Interface edits in a minibinder against a Coriobacteriia PIN domain-containing protein

The starting design was a 78-residue helical minibinder, modelled with its first and third helices lying against a PIN domain-containing protein from Coriobacteriia.

Target sequence: MAQVKLLLDTNVVIDYLNEREPHYKKARLLMIGGRVGEFELWISSSQATDLVYILSNGGRANEIDVVMEQLRGLRTFVNVCAAGEREVDLMLAASRRDPEDYLLYEITLALRADALITRNQHDFPQGLVPVMDCDEFFRWMRDAHGLDYDEVEL

Starting binder sequence: MSREEMIERMRSFADFIIQAQNRPRDVSLEEVEEQVREARELVEEMERAGDVDPRLLRIAKGLLEILEEIRREKEAAQ

This is the structural model for those sequences.
């Protein structure tokens, strides 16, 4: 069975790295699952500078080195895909209220990911790829694939 | 060993791995070597038991492999 391929929204990554409750426990389980090879995890290149900015509390110079170290660690098991010209043009043509979310949705499609993982699943387009939070993802894995990761709770 | 004890030990390894990833300067090679040894012991205990959930064993082996990778990276940095 091929690994489930997931694109991660910026907030899911931040929930993990900053241990933000109540979302941390499931984000942690997702990330550990990715690191041990149960899931194939991705972010888009379009998210890179946002991650640096947010994790460094607005770009504080004394926090940048620690943030870069954290992101290098993340990169040992989280893949990066390119945000392409086509996805940008689709975002520009759609004129949606939240263009960043729409761009990420289109990148998820271009990557042929199995799902987009986000806490704001209701703000995304529906129908072409599942968009779900971590809890919904683990329920989906149980229901669709018979794999119950909630019992492990690493 | 009970299922809960296995998971608790695995969670301890996951905690350590997260620390080593996020704050590598706070983790010594000696601490990593200890974690590798303990993770190897857990996998061996699970294999000897013979009745452990195969998914749980697979994940425990994955944690061991990650700890071994961290050890190799620490050794190379020295």
């Amino acid at each position: 069975m091929a690994q489930v391929k997931l694109l991660l929204d910026t907030n899911v990554v931040i929930d993990y790295l900053n241990e933000r409750e109540p979302h941390y426990k499931k984000a942690r389980l997702l990330m550990i699952g990715g690191r041990v090879g149960e899931f194939e995890l991705w972010i888009s290149s379009s998210q890179a500078t946002d991650l640096v900015y947010i994790l460094s509390n607005g770009g504080r110079a004394n926090e940048i080195d620690v943030v870069m170290e954290q992101l290098r660690g993340l990169r040992t098991f989280v893949n990066v895909c390119a945000a392409g010209e086509r996805e940008v043009d689709l975002m520009l043509a759609a004129s949606r209220r939240d263009p960043e979310d729409y761009l990420l949705y289109e990148i998820t499609l271009a990557l042929r990911a199995d799902a987009l993982i986000t806490r704001n699943q209701h703000d995304f387009p529906q129908g072409l790829v599942p968009v779900m939070d971590c809890d919904e993802f683990f329920r989906w894995m149980r229901d669709a694939h018979g794999l119950d990761y909630d019992e492990v709770e690493l | 060993m009970s299922r809960e004890e296995m998971i608790e030990r695995m969670r301890s390894f996951a905690d350590f791995i997260i620390q080593a990833q996020n704050r590598p300067r706070d983790v010594s090679l000696e601490e990593v070597e200890e974690q590798v040894r303990e993770a190897r012991e857990l996998v061996e205990e699970m294999e000897r038991a013979g009745d452990v959930d195969p998914r749980l064993l697979r994940i425990a082996k994955g944690l061991l492999e990650i700890l071994e990778e961290i050890r190799r990276e620490k050794e190379a940095a020295q």

On binder helix 1, Ala14 and Ile18 covered target Ile32, while Asp15 paired with target Arg28. On helix 3, Leu63 and Ile66 met target Val36, Leu56 met target Val152, and Arg58 paired with target Glu38. All structures, and all gains, losses and neutral effects, were computed rather than measured. Residues below belong to the binder unless assigned to the target.

The first variant was p.Ile17Arg + p.Arg55Gln + p.Leu56Tyr + p.Ile59Val. Ile17 had grazed target Arg35, Arg55 had engaged target Asp148 and Glu151, and Leu56 and Ile59 had rested on target Val152 and Glu38, respectively. At a glance, the edits greatly hurt predicted binding. No reliable pose emerged, leaving the cause unresolved, and the starting design remained the current lead.

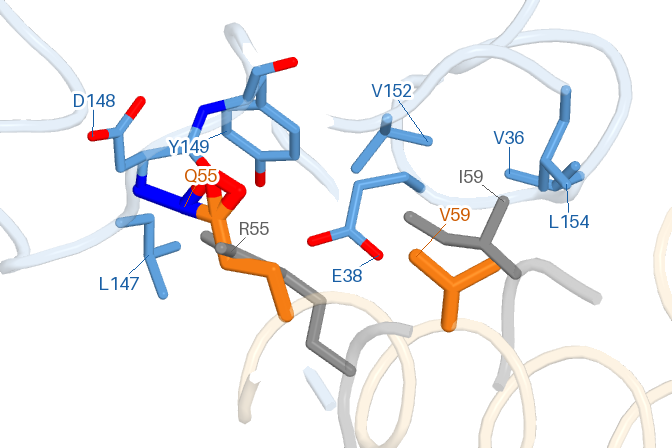
Edits p.Arg55Gln + p.Ile59Val, with old side chains in gray, new ones in orange and target residues, including Glu38, Asp148 and Val152, in blue. Each close-up shows one of several predicted models, with close polar atoms joined by dashes; the text follows the consensus of the predictions, so the two can differ.

In p.Asp15Tyr + p.Ile59Val, an aromatic ring replaced the acid paired with target Arg28, and the side chain against target Glu38 was shortened. Computed binding was far weaker, and the binder could not be placed confidently. The lost charge pair, reduced packing or both may have been responsible.

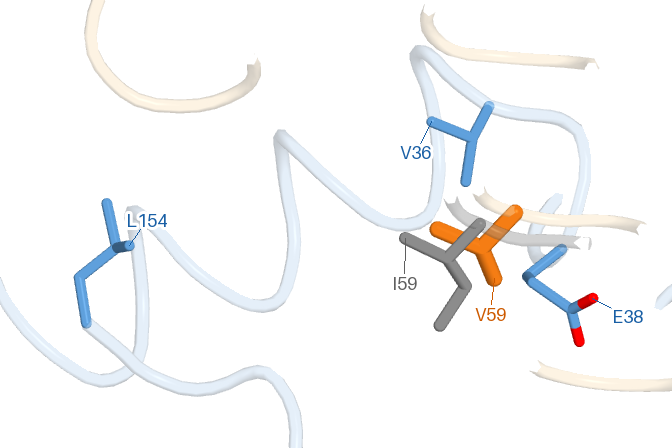
Edit p.Ile59Val beside target Val36, Glu38 and Leu154.

Variant p.Arg3Leu + p.Met10Asp altered a salt bridge partner of target Glu151 and a methionine that brushed target Leu154. It was predicted to bind far less strongly than the current lead. No dependable pose resulted, although a carboxylate beside a leucine would plausibly be costly.

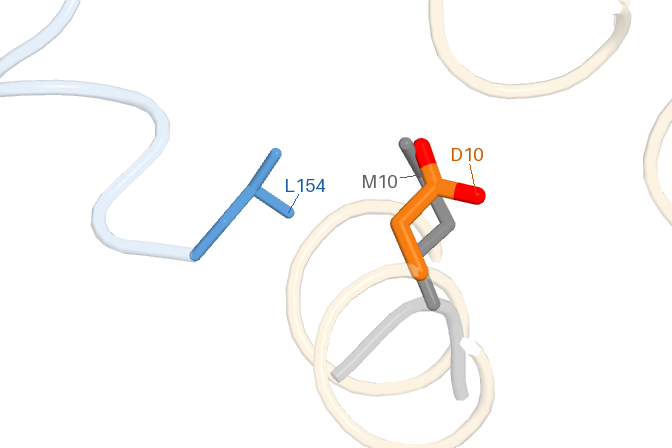
Edit p.Met10Asp beside target Leu154.

Edit p.Asn22Lys changed a residue at the end of helix 1 that had scarcely reached target Leu17 and Gln70. The modelled interaction benefited, and the edit was kept. Lys22 formed a salt bridge with target Glu19, suggesting that its length and positive charge suited this edge of the site. Elsewhere, Arg11 gained packing against target Leu154, and Arg55 lost its bridge to target Glu151.

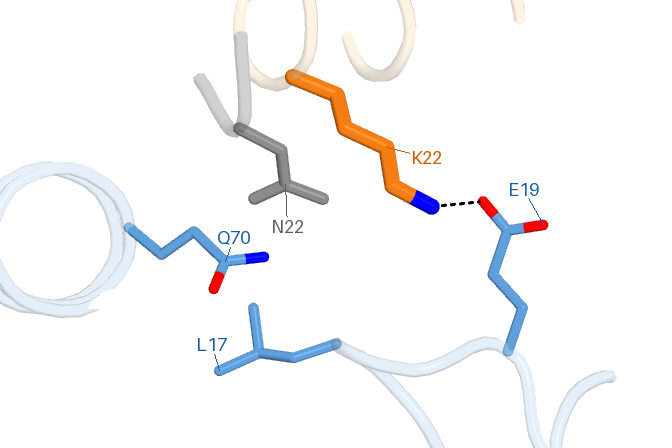
Edit p.Asn22Lys with target Leu17, Glu19 and Gln70.

Next came p.Ile59Tyr + p.Gly62Arg on helix 3. In the current lead, Ile59 lay against target Val36, Glu38 and Tyr149, and Gly62 skimmed target Val36. The pair appeared to help predicted binding and was carried forward. Tyr59 contacted target Val36, Glu38, Val152 and Leu154, while Arg62 covered target Val36 and hydrogen-bonded to the backbone of target Arg35. Helix 1 gained hydrogen bonds but lost salt bridges to the target's C-terminal tail. The longer reach of either new side chain may have contributed.

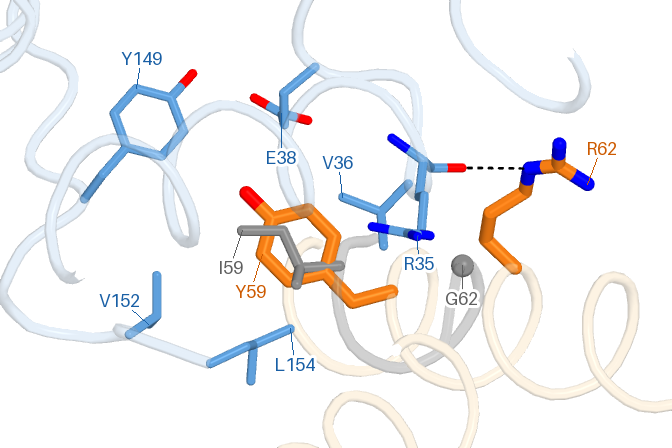
Edits p.Ile59Tyr + p.Gly62Arg with target Arg35, Val36, Glu38, Val152 and Leu154.

Edit p.Arg11Tyr replaced a helix 1 arginine that touched target Leu154 and hydrogen-bonded to the backbone of target Glu153. The calculation gave far weaker binding, with no trustworthy pose, and the edit was set aside. The hydrogen bond may have mattered in this particular sequence background.

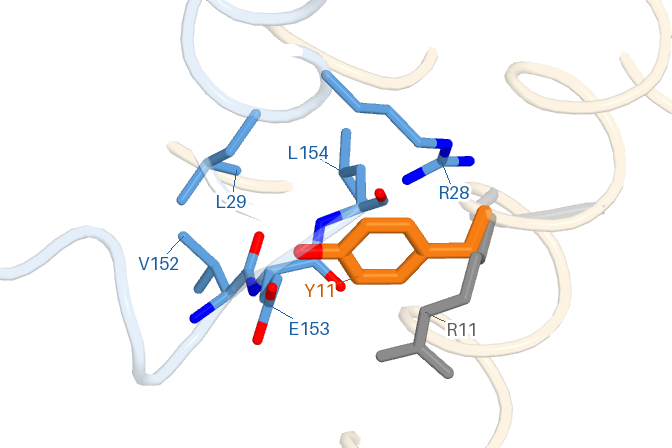
Edit p.Arg11Tyr, laid onto the earlier design's pose, near target Arg28, Glu153 and Leu154.

Variant p.Met10Leu + p.Arg25His + p.Tyr59Asn + p.Arg62Tyr spanned the interface. Met10 had touched target Leu154, loop residue Arg25 had paired with target Glu69, and Tyr59 and Arg62 had shared target Val36. It was expected to bind much less strongly than the current lead. Its placement was uncertain, and a small polar residue at the largely nonpolar site of position 59 was only one possible cause.

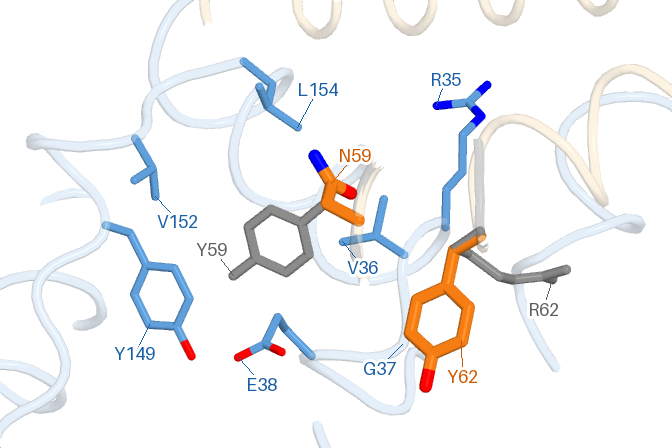
Edits p.Tyr59Asn + p.Arg62Tyr, laid onto the earlier design's pose, near target Arg35, Val36, Glu38 and Val152.

Edit p.Arg55Leu replaced a helix 3 arginine that hydrogen-bonded to the backbone of target Asp148 and leaned on target Val152. The predicted interaction benefited, and this variant became the current lead. Leu55 nestled against target Tyr149 and Val152, and Tyr59 also reached target Tyr149, while helix 1 contacts shifted. A nonpolar side chain probably suited this hydrophobic patch well enough to outweigh the lost hydrogen bond.

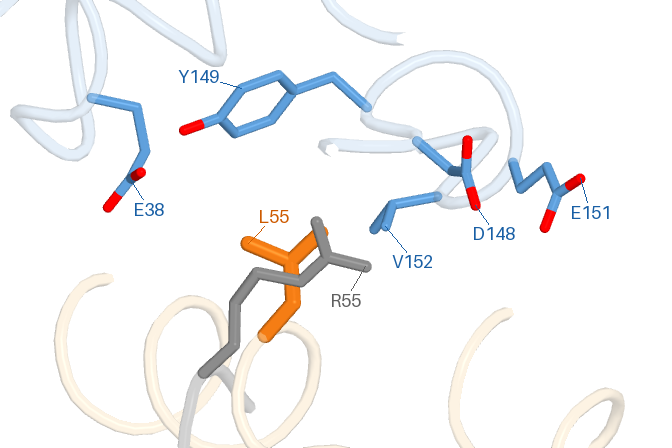
Edit p.Arg55Leu with target Asp148, Tyr149 and Val152.

Variant p.Arg11Tyr + p.Gln21Asp + p.Arg62Gly + p.Ile66Val followed. Arg11 had held target Glu153 and Leu154, Gln21 had contacted target Tyr16, Gly73 and Phe77, and both Arg62 and Ile66 had met target Val36. The set seemed to help computed binding, and all four edits were retained. Tyr11 lay against target Arg28 and Leu154, and Asp21 formed a salt bridge with target Arg35. Gly62 only grazed target Val36, while Val66 preserved packing against target Arg35 and Val36. Because Tyr11 alone had fared badly, its effect evidently depended on context, possibly the new salt bridge or the earlier arrival of Leu55.

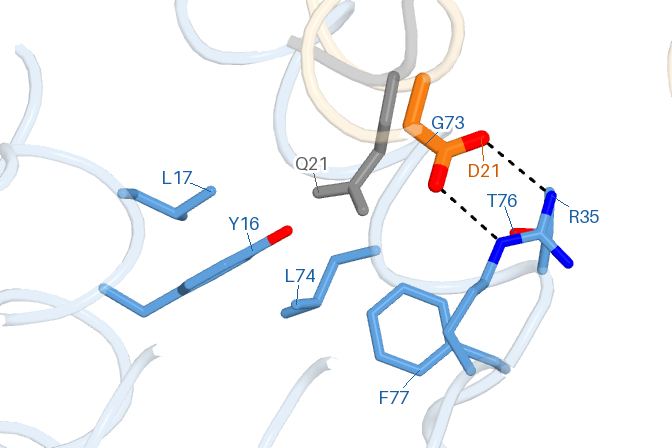
Edit p.Gln21Asp with target Tyr16, Arg35, Gly73 and Phe77.

Variant p.Arg25Lys + p.Tyr59Ile changed the loop partner of target Glu69 and a ring that now spanned target Ile32, Gly33, Val36, Glu38, Tyr149, Val152 and Leu154. Computed binding was essentially unaltered, and the current lead stood. Lys25 hardly reached target Glu69, and Ile59 kept only target Glu38, Tyr149 and Val152. The lost contacts were perhaps dispensable, or offset by new packing, such as Leu55 against target Leu147.

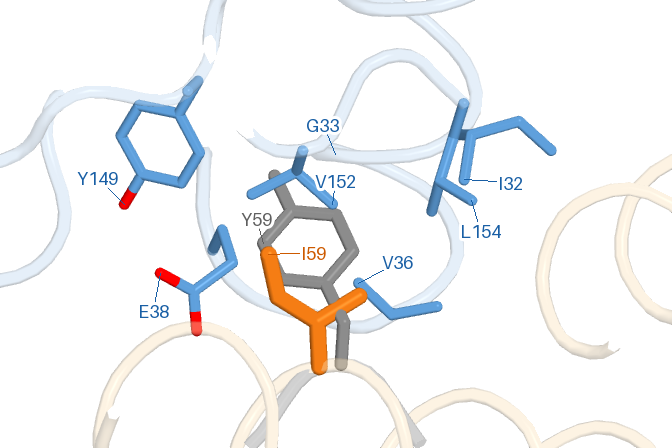
Edit p.Tyr59Ile with target Ile32, Val36, Glu38, Tyr149 and Val152.

In p.Ile7Ala + p.Asp21Gln, the outgoing helix 1 residues had touched target Glu153 and paired with target Arg35, respectively. The variant was predicted to bind far less strongly than the current lead. Ala7 made no consistent contact, and Gln21 held target Arg35 by a hydrogen bond in place of the salt bridge. Tyr11 with Gln21 had now fared badly twice, suggesting that the tyrosine needed Asp21, although truncating Ile7 could also have been responsible.

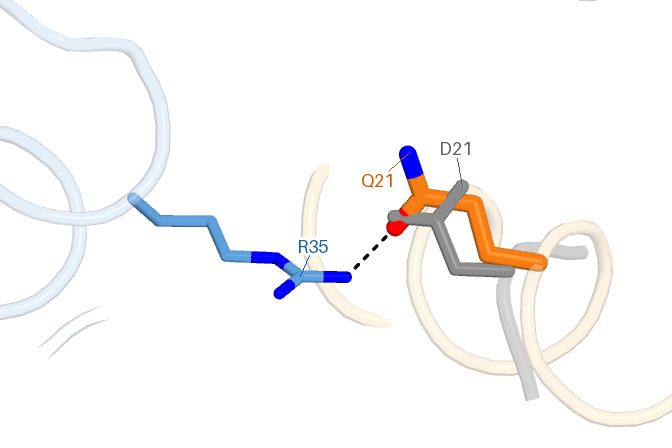
Edit p.Asp21Gln beside target Arg35, with the old binder laid onto the new pose.

Edit p.Arg23Tyr changed a loop residue in marginal contact with target Glu69. The modelled interaction was largely unaffected, and the edit was not adopted. Tyr23 hydrogen-bonded to target Gln70, but such a peripheral bond may have offered little over bonding to water.

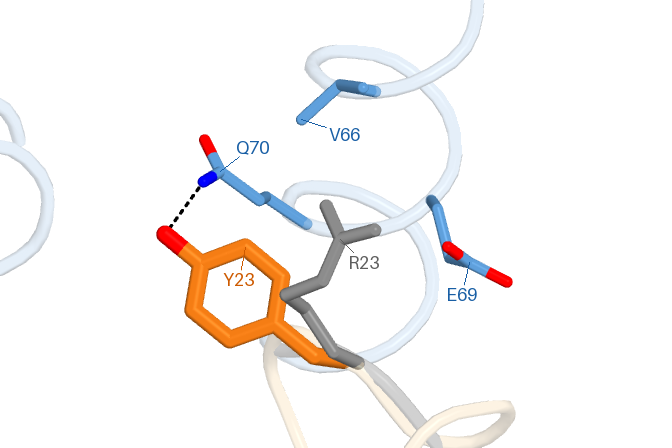
Edit p.Arg23Tyr with target Val66, Glu69 and Gln70.

Variant p.Tyr11Phe + p.Lys22Gln + p.Leu63Met + p.Glu69Gln involved both contacting helices. Tyr11 had rested on target Arg28 and Leu154, and Leu63 on target Val36. Lys22 had paired with target Glu19, and the binder's own Glu69 with target Arg35. The combination appeared to hurt predicted binding severely. Phe11 and Met63 kept those packing partners, but neither glutamine could form a salt bridge. The lost charge pairs were a likely cause, though Ile7 and Met10 also lost contact with the target's tail.

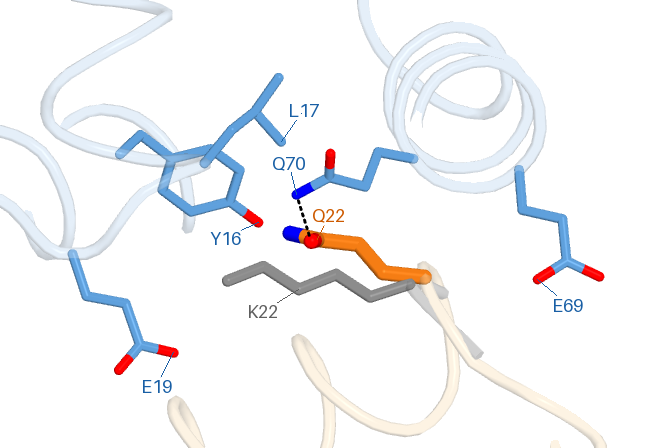
Edit p.Lys22Gln with target Leu17, Glu19 and Gln70.

Edit p.Tyr59Ile, made alone, removed the ring linking the target's helix around Val36 to its tail. The calculation showed about the same binding, so Tyr59 stayed. Ile59 again contacted target Glu38, Tyr149 and Val152, while Ile7 gained target Val152 and Leu55 gained target Leu147. In this background, a bulky aliphatic residue apparently sufficed.

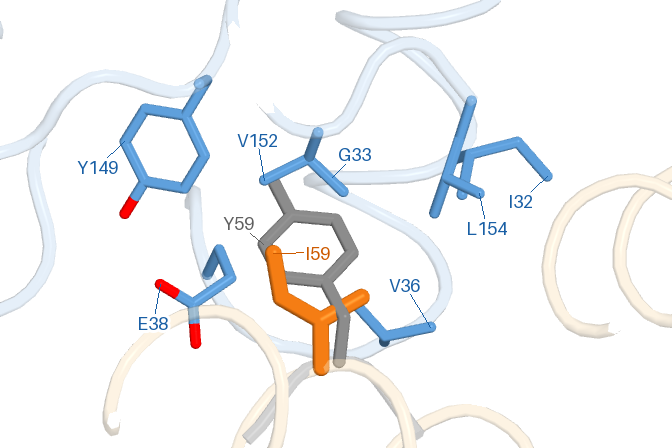
Edit p.Tyr59Ile with target Val36, Glu38, Tyr149, Val152 and Leu154.

Edit p.Ile7Val trimmed the side chain resting on target Glu153. The variant was expected to bind about as strongly as the current lead, which was retained. Val7 only brushed target Glu151, Glu153 and Leu154, suggesting that close packing here was not essential.

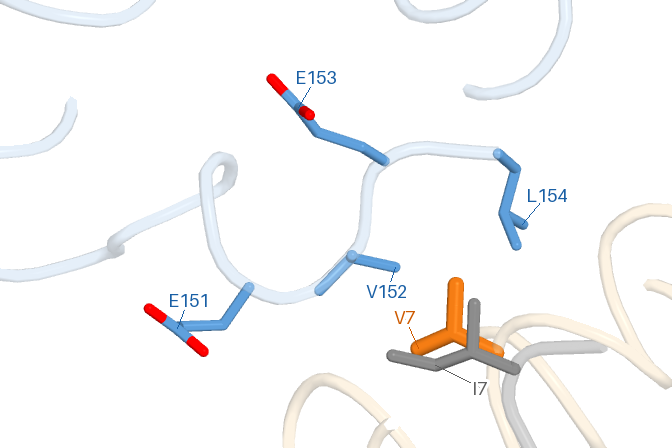
Edit p.Ile7Val with target Glu151, Val152, Glu153 and Leu154.

Variant p.Asp21Gly + p.Lys22Gly + p.Tyr59Ala + p.Val66Ala replaced the partners of target Arg35 and Glu19, along with two side chains covering target Val36. The predicted interaction suffered greatly, and no credible pose remained. Lost salt bridges, reduced packing and a helix loosened by adjacent glycines could all have contributed.

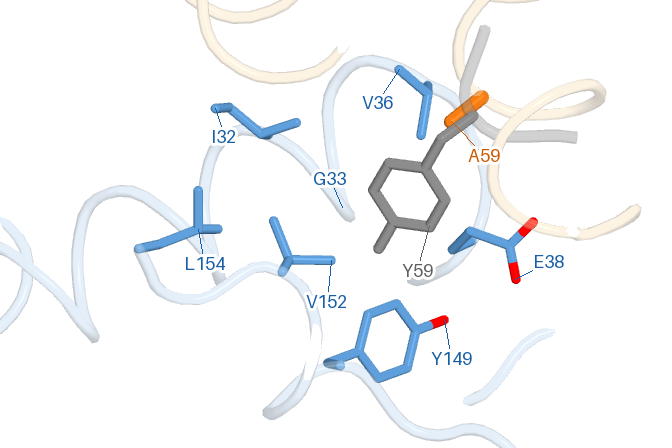
Edit p.Tyr59Ala with target Ile32, Val36, Glu38, Tyr149 and Val152.

The best design overall was p.Arg11Tyr + p.Gln21Asp + p.Asn22Lys + p.Arg55Leu + p.Ile59Tyr + p.Ile66Val. Its interface was confidently modelled, and its predicted binding was far better than that of the starting design.

Final binder sequence: MSREEMIERMYSFADFIIQADKRPRDVSLEEVEEQVREARELVEEMERAGDVDPLLLRYAKGLLEVLEEIRREKEAAQ

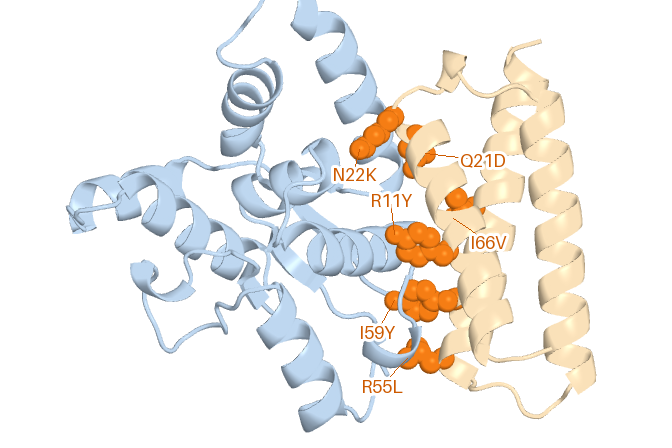
The final complex, with the target in pale blue, the binder in pale orange and side chains that differ from the start as orange spheres.

Taken together, the predictions favored nonpolar packing bordered by complementary charges. The clearest support, from single edits, was for lysine at position 22 facing target Glu19 and leucine at 55 against target Tyr149 and Val152. Position 59 accepted tyrosine or isoleucine, whereas smaller residues appeared only in poorly faring combinations. Grouped edits also pointed to acids at 21 and 69 facing target Arg35, and at 15 facing target Arg28. Nonpolar residues at 14, 18, 63 and 66 covered target Tyr16, Ile32 and Val36, although none was tested alone. Conservative edits at 7 and 25, and an added hydrogen bond from 23, made little difference. The predictions argued against neutralizing the partners of target Glu19, Arg28 and Arg35, shrinking several interface side chains at once, and placing tyrosine at 11 without its accompanying edits.